# Substitutions in a minibinder against a DUF7673 protein

The target was a DUF7673 domain-containing protein from Burkholderiaceae, possibly a single domain of it.

Target sequence: MQQQLMLTSEREALSRLLEFAMHRHSHQASRVANFLLAWWDPEKYGRFDLLDAWALDEGIRKDMVTVFDLVSHIASYPDTLGYKEQFLSLVRHHRHGVSE

Starting binder sequence: SEKKEELLEELREKHQEMFKELIEEKLPPILQKLKELKEMAEEAEEDDEEEAEEIKAMAEEVREEFFEFQDRMARIRRRYRKDKEEIEN

Co-folded model of the target and the binder:
Amino acid sequence: MQQQLMLTSEREALSRLLEFAMHRHSHQASRVANFLLAWWDPEKYGRFDLLDAWALDEGIRKDMVTVFDLVSHIASYPDTLGYKEQFLSLVRHHRHGVSE
Amino acid sequence: SEKKEELLEELREKHQEMFKELIEEKLPPILQKLKELKEMAEEAEEDDEEEAEEIKAMAEEVREEFFEFQDRMARIRRRYRKDKEEIEN
């Protein structure tokens, strides 16, 4: 069995989305946060509304597609991949009143 | 134990396969419909009410298909976590 690894392009795309969402309170930042948190736990943090992607800049949408590809082959979650604290920060930043 | 580690690895592989199959089956058609919907909306004539209703109907269809995809993802995740907990305990 060969271990699945995150591609550099996938890591960079995820990092860009995290950075974008963590440093802004814009509508686009909120939608990026919704997307990422739906990967982590859509039952707890809500499902992502795909029509919200229309309001995103092209570069952000491309990064979202790259992260979808990551999710499809890694079969893992942000907390297992070493991103737990960053995703908890997203929750605090964009999901007031929701605990982990 | 060695048996517990073997069971966890088998579970992880099964989960990965289920996740990949769901994504490969469902996600590309949804994303293609979203792309087509965007093109239709950009080219739409403002006074064509029939076209506007068609675009709206397709938008709702894509939205619901993606919600259903996410519900299935959540069910796979929930089953995986239950099975993992049973092996670890």
């Amino acid at each position: 069995m060969q271990q699945q690894l995150m591609l550099t392009s996938e890591r960079e795309a995820l990092s860009r989305l995290l950075e974008f969402a963590m440093h802004r309170h814009s509508h686009q930042a909120s939608r990026v946060a919704n997307f990422l948190l739906a990967w982590w736990d859509p039952e707890k943090y809500g499902r992502f509304d795909l029509l919200d992607a229309w309001a995103l800049d092209e570069g952000i949408r491309k990064d979202m597609v790259t992260v979808f590809d990551l999710v499809s082959h890694i079969a893992s979650y942000p907390d297992t991949l070493g991103y737990k604290e960053q995703f908890l920060s997203l929750v605090r930043h964009h999901r007031h009143g929701v605990s982990e | 134990s060695e048996k517990k580690e073997e069971l966890l690895e088998e579970l992880r592989e099964k989960h990965q396969e289920m996740f990949k199959e769901l994504i490969e089956e469902k996600l590309p058609p949804i994303l293609q419909k979203l792309k087509e919907l965007k093109e239709m909306a950009e080219e739409a004539e403002e006074d064509d009410e029939e076209e506007a209703e068609e675009i709206k109907a397709m938008a709702e269809e894509v939205r619901e298909e993606f919600f259903e995809f996410q519900d299935r993802m959540a069910r796979i995740r929930r089953r995986y976590r239950k099975d993992k907990e049973e092996i670890e305990n």

All structures and binding effects described here were predicted by computation, and none was measured in a laboratory.

Trial 1. The binder substitutions p.Leu34Asp/p.Gln70His were predicted to be very harmful. Leu34, in helix 1, had rested against target Leu50, while Gln70, in helix 2, had touched target Arg47 and Phe48 and hydrogen-bonded to the Phe48 backbone. The variant could not be placed reliably on the target. A charge beside a leucine and a disturbed hydrogen bond were both plausible causes, but could not be separated. The starting design remained the current lead.

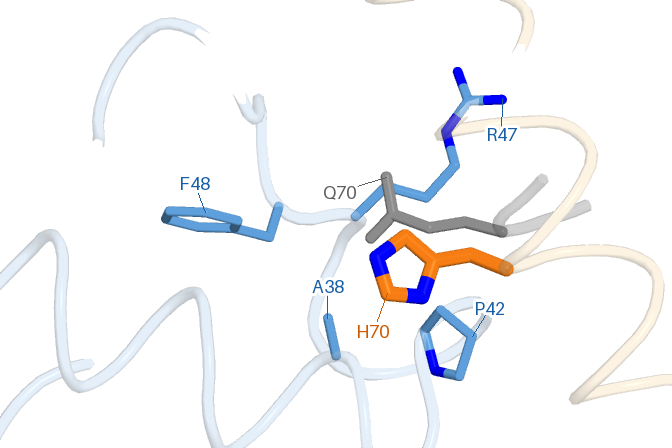
The p.Gln70His site, with the old side chain in gray, the new one in orange, and target Ala38, Pro42, Arg47 and Phe48 in blue. Throughout, dashed lines are the polar contacts of just the one model drawn; the description keeps to bonds found in a majority of the models.

Trial 2. p.Arg78Ile was computed to be unfavorable and was dropped. Arg78, in helix 2, had formed a salt bridge with target Glu43, whereas isoleucine made no lasting contact. A short hydrocarbon side chain presumably had little to offer this acidic partner.

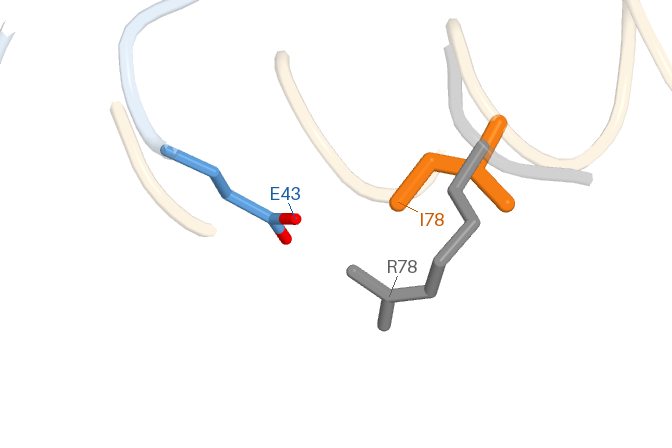
The p.Arg78Ile substitution beside target Glu43.

Trial 3. With p.Arg77Glu, the predicted effect was severely harmful, and the current lead stood. Arg77, in helix 2, had paired its charge with target Asp41, hydrogen-bonded to the backbone of target Trp40 and leaned on target Tyr77. No dependable binding arrangement emerged with glutamate, which probably repelled Asp41 and could not donate the hydrogen bond.

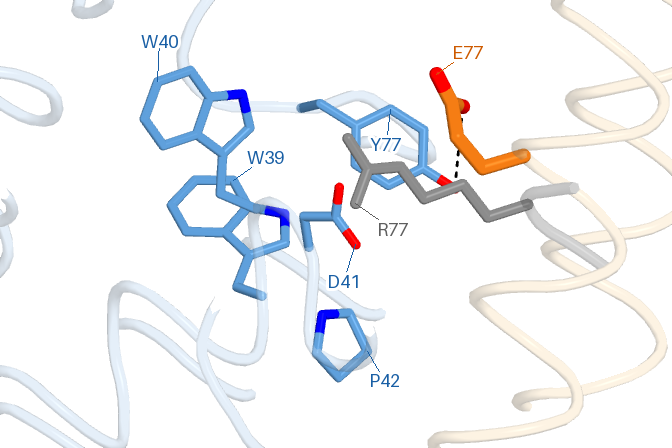
The p.Arg77Glu substitution with target Trp39, Trp40, Asp41, Pro42 and Tyr77.

Trial 4. p.His15Val was predicted to be harmful and was not kept. His15, in helix 1, had lain against target Ala75 and Tyr77 and hydrogen-bonded to the tyrosine. Valine, shorter and nonpolar, held neither residue. Binder Phe19 picked up a contact with target Tyr77, but this apparently did not replace the histidine's contribution.

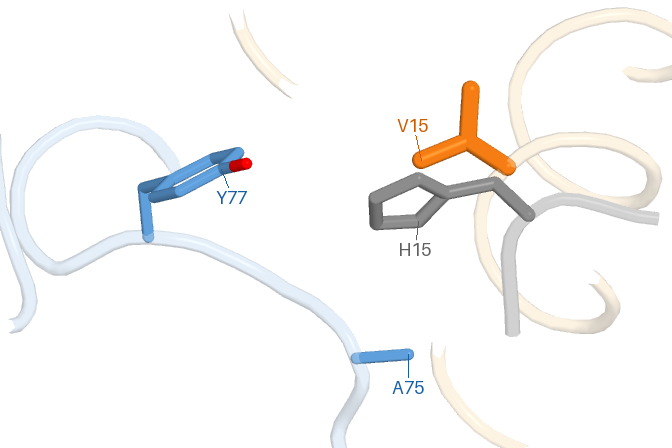
The p.His15Val substitution near target Ala75 and Tyr77.

Trial 5. p.Arg77Phe was computed to be strongly unfavorable and was discarded. The ring still touched target Asp41 and Tyr77, but the salt bridge and the bond to the Trp40 backbone disappeared, as did binder His15's hydrogen bond to target Tyr77. Together with the glutamate result, this suggested that the site needed arginine's positive charge and hydrogen-bond donors as well as its bulk.

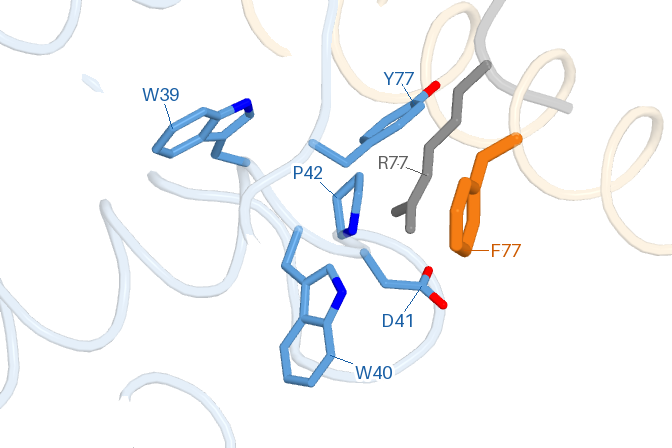
The p.Arg77Phe substitution with target Trp39, Trp40, Asp41, Pro42 and Tyr77.

Trial 6. p.Pro28Phe was predicted to be helpful, and the variant became the current lead. Pro28, in helix 1, had made no steady contact, whereas phenylalanine reached target Ser72. The added surface may explain the gain. Removing a proline, which lacks the backbone NH used in helical hydrogen bonding, may also have changed the helix for the better.

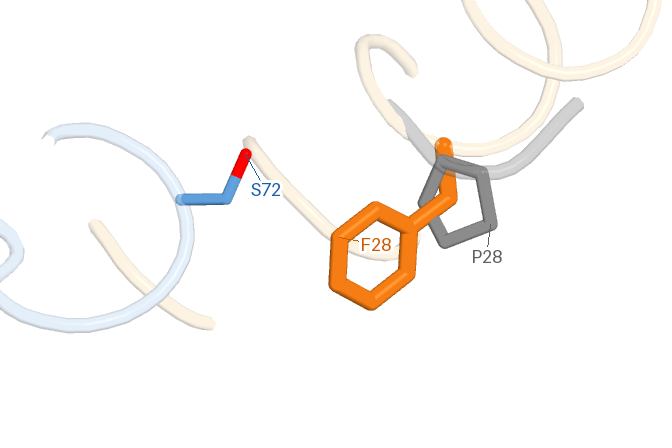
The p.Pro28Phe substitution beside target Ser72, with the old binder laid onto the new pose.

Trial 7. The computed effect of p.Phe66Tyr was unfavorable, so phenylalanine stayed. Both rings, projecting from helix 2, nestled against target Phe48, Leu50 and Phe68, so the contacts alone did not explain the loss. One possibility was that the added hydroxyl gave up water without finding a polar partner in this hydrophobic patch.

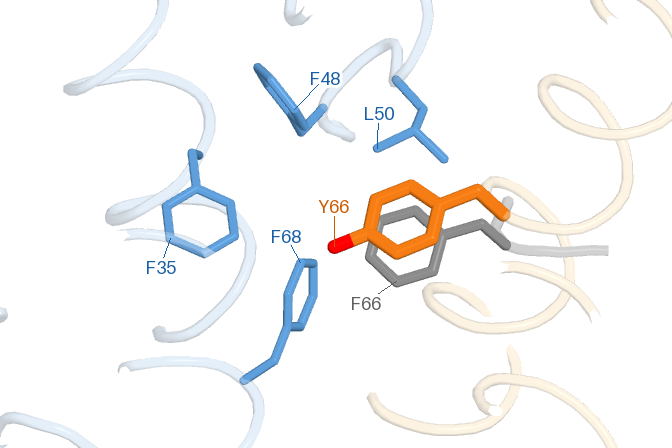
The p.Phe66Tyr substitution among target Phe35, Phe48, Leu50 and Phe68.

Trial 8. p.Phe19Trp was computed to be favorable and joined Phe28 in the current lead. Phe19, in helix 1, had covered target Ala75, Ser76 and Tyr77. Tryptophan kept Ala75 and Tyr77 and added hydrogen bonds to the backbone of target Val71 and Ser72. Its indole likely suited the site by combining a broad ring with an NH donor. Elsewhere, binder Tyr80 met target Tyr77, and binder Arg81 formed a salt bridge with target Asp79.

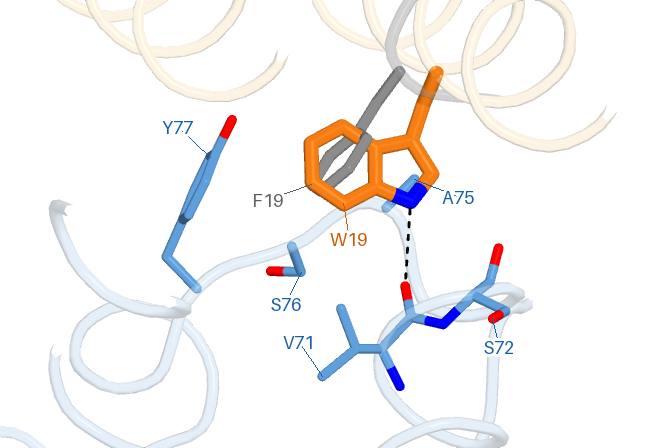
The p.Phe19Trp substitution with target Val71, Ser72, Ala75, Ser76 and Tyr77.

Trial 9. p.Phe66Tyr, now alongside Trp19, was predicted to be harmful and was set aside. Tyrosine again met the same target residues as phenylalanine: Phe48, Leu50 and Phe68. The repeated loss supported the inference that this patch preferred a wholly nonpolar ring.

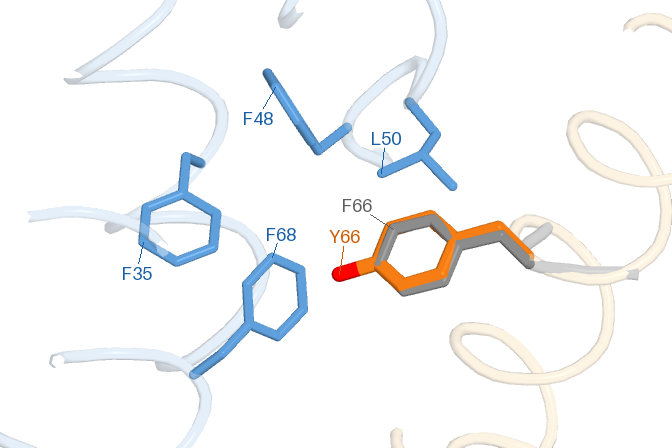
The p.Phe66Tyr substitution in the Trp19 binder, with target Phe35, Phe48, Leu50 and Phe68.

Trial 10. p.Leu31Phe was predicted to be harmless, with no clear benefit, and was not adopted. Leu31, in helix 1, had lacked a consistent target contact, while the larger phenylalanine reached target Phe68. Although aromatic rings often pair well, this extra contact did not translate into a better design.

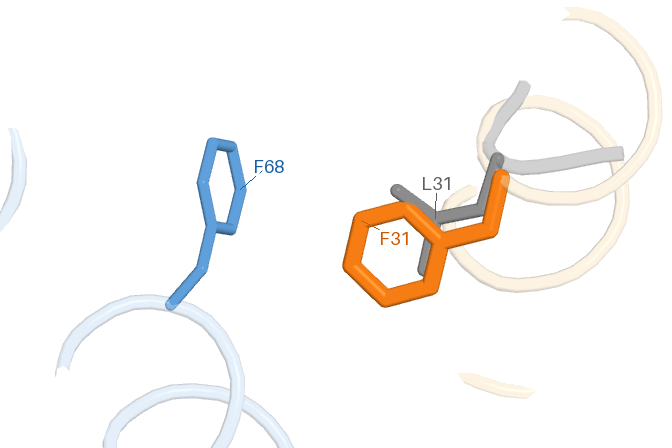
The p.Leu31Phe substitution beside target Phe68.

Trial 11. Together, p.Arg63Asn/p.Arg81Met were computed to be neutral, leaving the current lead unchanged. Both lay in helix 2. Arg63 had touched target Leu51 and formed a salt bridge with target Asp49. Asparagine instead hydrogen-bonded to Asp49 and the Leu50 backbone, and touched both leucines. Met81 exchanged the salt bridge to target Asp79 for contact with target Tyr77. Binder His15 also gained a hydrogen bond to the target Ala75 backbone, and binder Gln70 reached target Pro42. The new interactions may have offset the lost charge pairs, though neither substitution was tested alone.

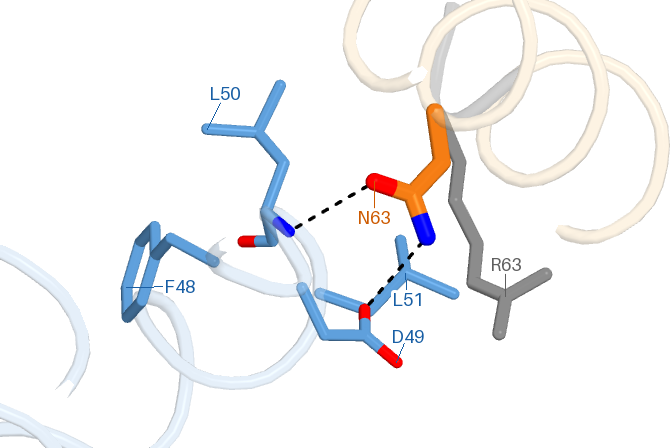
The p.Arg63Asn substitution with target Phe48, Asp49, Leu50 and Leu51.

Trial 12. The combination p.Leu31Phe/p.Phe66Tyr was predicted to be harmful and was not carried forward. Phe31 again reached target Phe68, but binder Leu27 lost its contact with that ring. Tyr66 retained phenylalanine's neighbors, target Phe48, Leu50 and Phe68. Since p.Leu31Phe alone had been neutral and p.Phe66Tyr alone unfavorable, the tyrosine was the likelier cause.

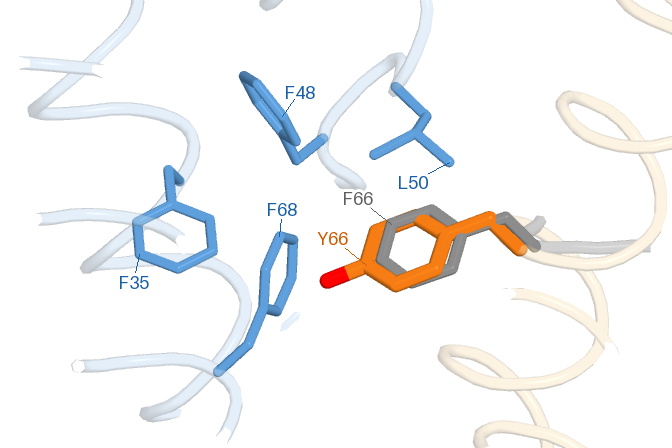
The p.Phe66Tyr site in the double variant, with target Phe35, Phe48, Leu50 and Phe68.

Trial 13. p.His15Ala was computed to be highly unfavorable, and histidine was retained. Alanine gave up the contacts with target Ala75 and Tyr77, including the hydrogen bond. Binder Trp19 now touched target Val71 but no longer bonded to its backbone, and binder Tyr80 lost target Tyr77. As with valine, a small nonpolar group seemed unable to replace the imidazole, which may also have supported neighboring contacts.

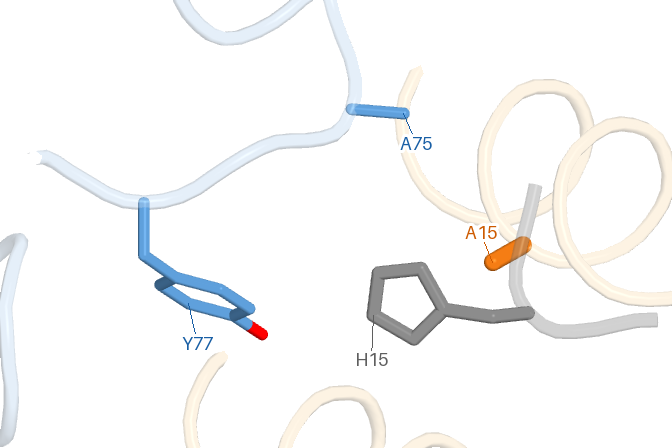
The p.His15Ala substitution near target Ala75 and Tyr77.

Trial 14. For p.Glu9Lys, the prediction was a harmless, essentially neutral change, which was not kept. Glu9, early in helix 1, had only grazed target Gln2, and lysine found no regular partner. Reversing the charge probably mattered little this far out on the rim of the interface.

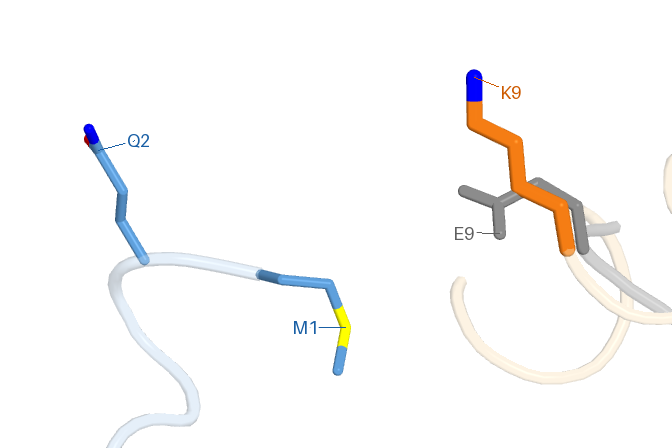
The p.Glu9Lys substitution near target Met1 and Gln2.

Trial 15. p.Trp19Tyr was predicted to be very harmful, so tryptophan stayed. Tyrosine lay against target Ala75, Ser76 and Tyr77, as phenylalanine once had, but lacked tryptophan's hydrogen bonds to the backbone of target Val71 and Ser72. Its hydroxyl can donate a hydrogen bond, yet was apparently not positioned to stand in for the indole NH.

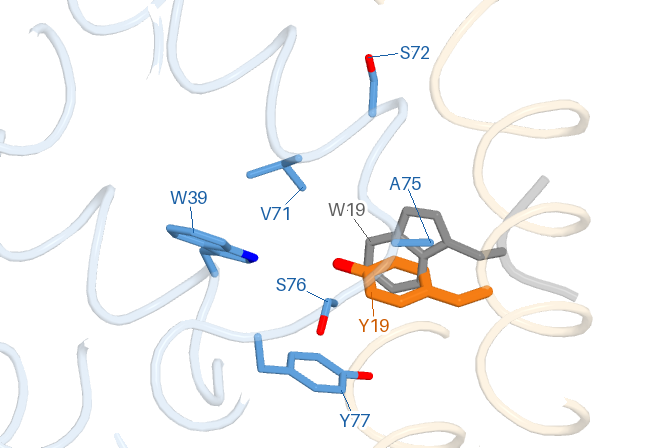
The p.Trp19Tyr substitution with target Trp39, Val71, Ser72, Ala75, Ser76 and Tyr77.

Trial 16. p.Arg78Val was computed to be strongly unfavorable and was dropped. Valine merely brushed target Glu43, where arginine had made a salt bridge. Isoleucine had lost the same bridge, pointing to a need for positive charge, though both β-branched residues also suit helices less well than arginine. The contacts did not explain why the loss was larger here.

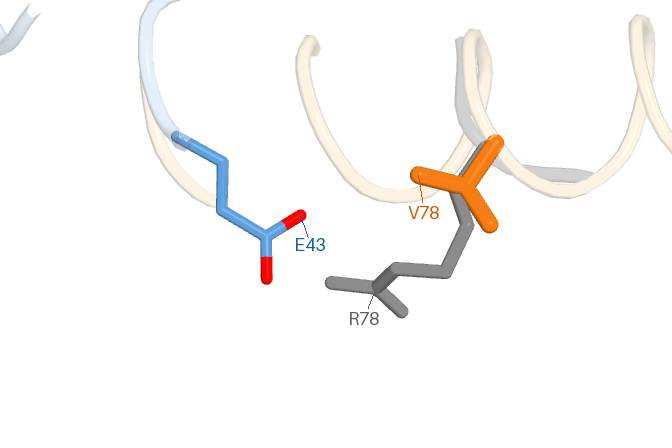
The p.Arg78Val substitution beside target Glu43.

Trial 17. p.Met73Phe/p.Ala74Gly were together predicted to be helpful, and both entered the current lead. Each original residue, in helix 2, had touched target Pro42. Phe73 kept that contact and extended to target Trp39, Val71 and Tyr77, while Gly74 only skimmed target Pro42 and Glu43. Binder Trp19 gained contacts with target Val71 and Ser76, and binder Phe28 regained target Ser72. The ring may have filled a hydrophobic hollow, and glycine may have allowed a closer approach, but their contributions were not isolated.

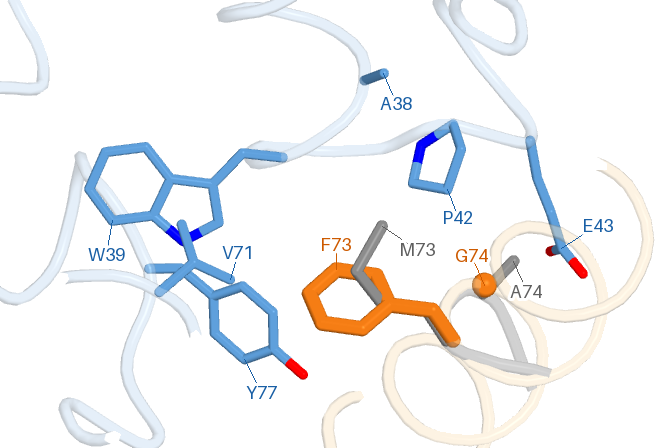
The p.Met73Phe/p.Ala74Gly substitutions with target Ala38, Trp39, Pro42, Glu43, Val71 and Tyr77.

Trial 18. p.Leu31Phe/p.Lys38Leu were computed to be unfavorable, and neither was kept. Leu31 by now touched target Phe68, and phenylalanine added target Val65. Position 38, also in helix 1, made no steady contact as lysine or leucine. Binder Leu27 gained target Ser72, but binder Phe73 lost target Val71, and the bridge from binder Arg81 to target Asp79 broke. The binder may have shifted slightly. Phe31 had been neutral only in an earlier lead, so neither substitution could be singled out.

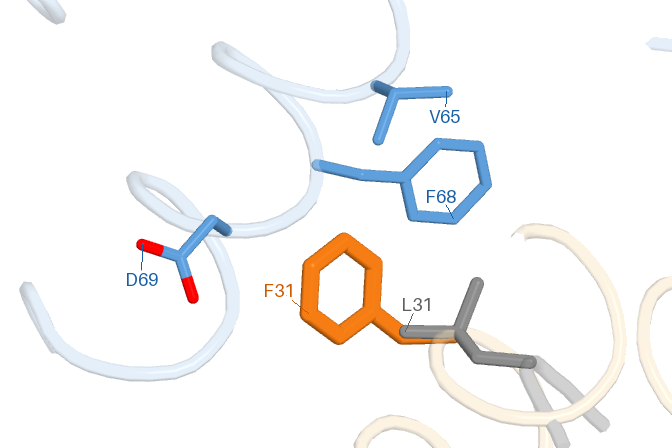
The p.Leu31Phe substitution with target Val65, Phe68 and Asp69.

The best design overall came from trial 17 and carried p.Phe19Trp/p.Pro28Phe/p.Met73Phe/p.Ala74Gly. It was predicted to be far more favorable than the starting design, with a confidently modelled interface.

Final binder sequence: SEKKEELLEELREKHQEMWKELIEEKLFPILQKLKELKEMAEEAEEDDEEEAEEIKAMAEEVREEFFEFQDRFGRIRRRYRKDKEEIEN

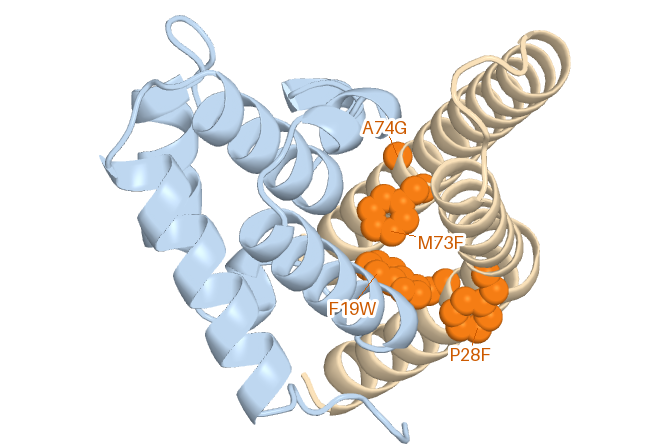
The whole final complex, with the target in pale blue, the binder in pale orange and the side chains that differ from the start as orange spheres.

The predictions favored ring-bearing side chains around the target's Val71 to Tyr77 stretch: binder His15 hydrogen-bonding to Tyr77, Trp19 bonding to the Val71 backbone, and Phe28 against Ser72. Binder Phe73, introduced together with Gly74, covered target Trp39, Pro42, Val71 and Tyr77. The hydrophobic patch of target Phe48, Leu50 and Phe68 favored phenylalanine at binder position 66, flanked by Leu27, Leu31 and Leu34, with binder Gln70 bonding to the Phe48 backbone. Target Asp41 and Glu43 favored arginine at binder positions 77 and 78, whereas Arg63 and Arg81 could be replaced together without predicted cost. The changes to avoid, by these predictions, were loss of either arginine at 77 or 78, small nonpolar residues at 15, tyrosine at 19 or 66, and the pairs p.Leu34Asp/p.Gln70His and p.Leu31Phe/p.Lys38Leu.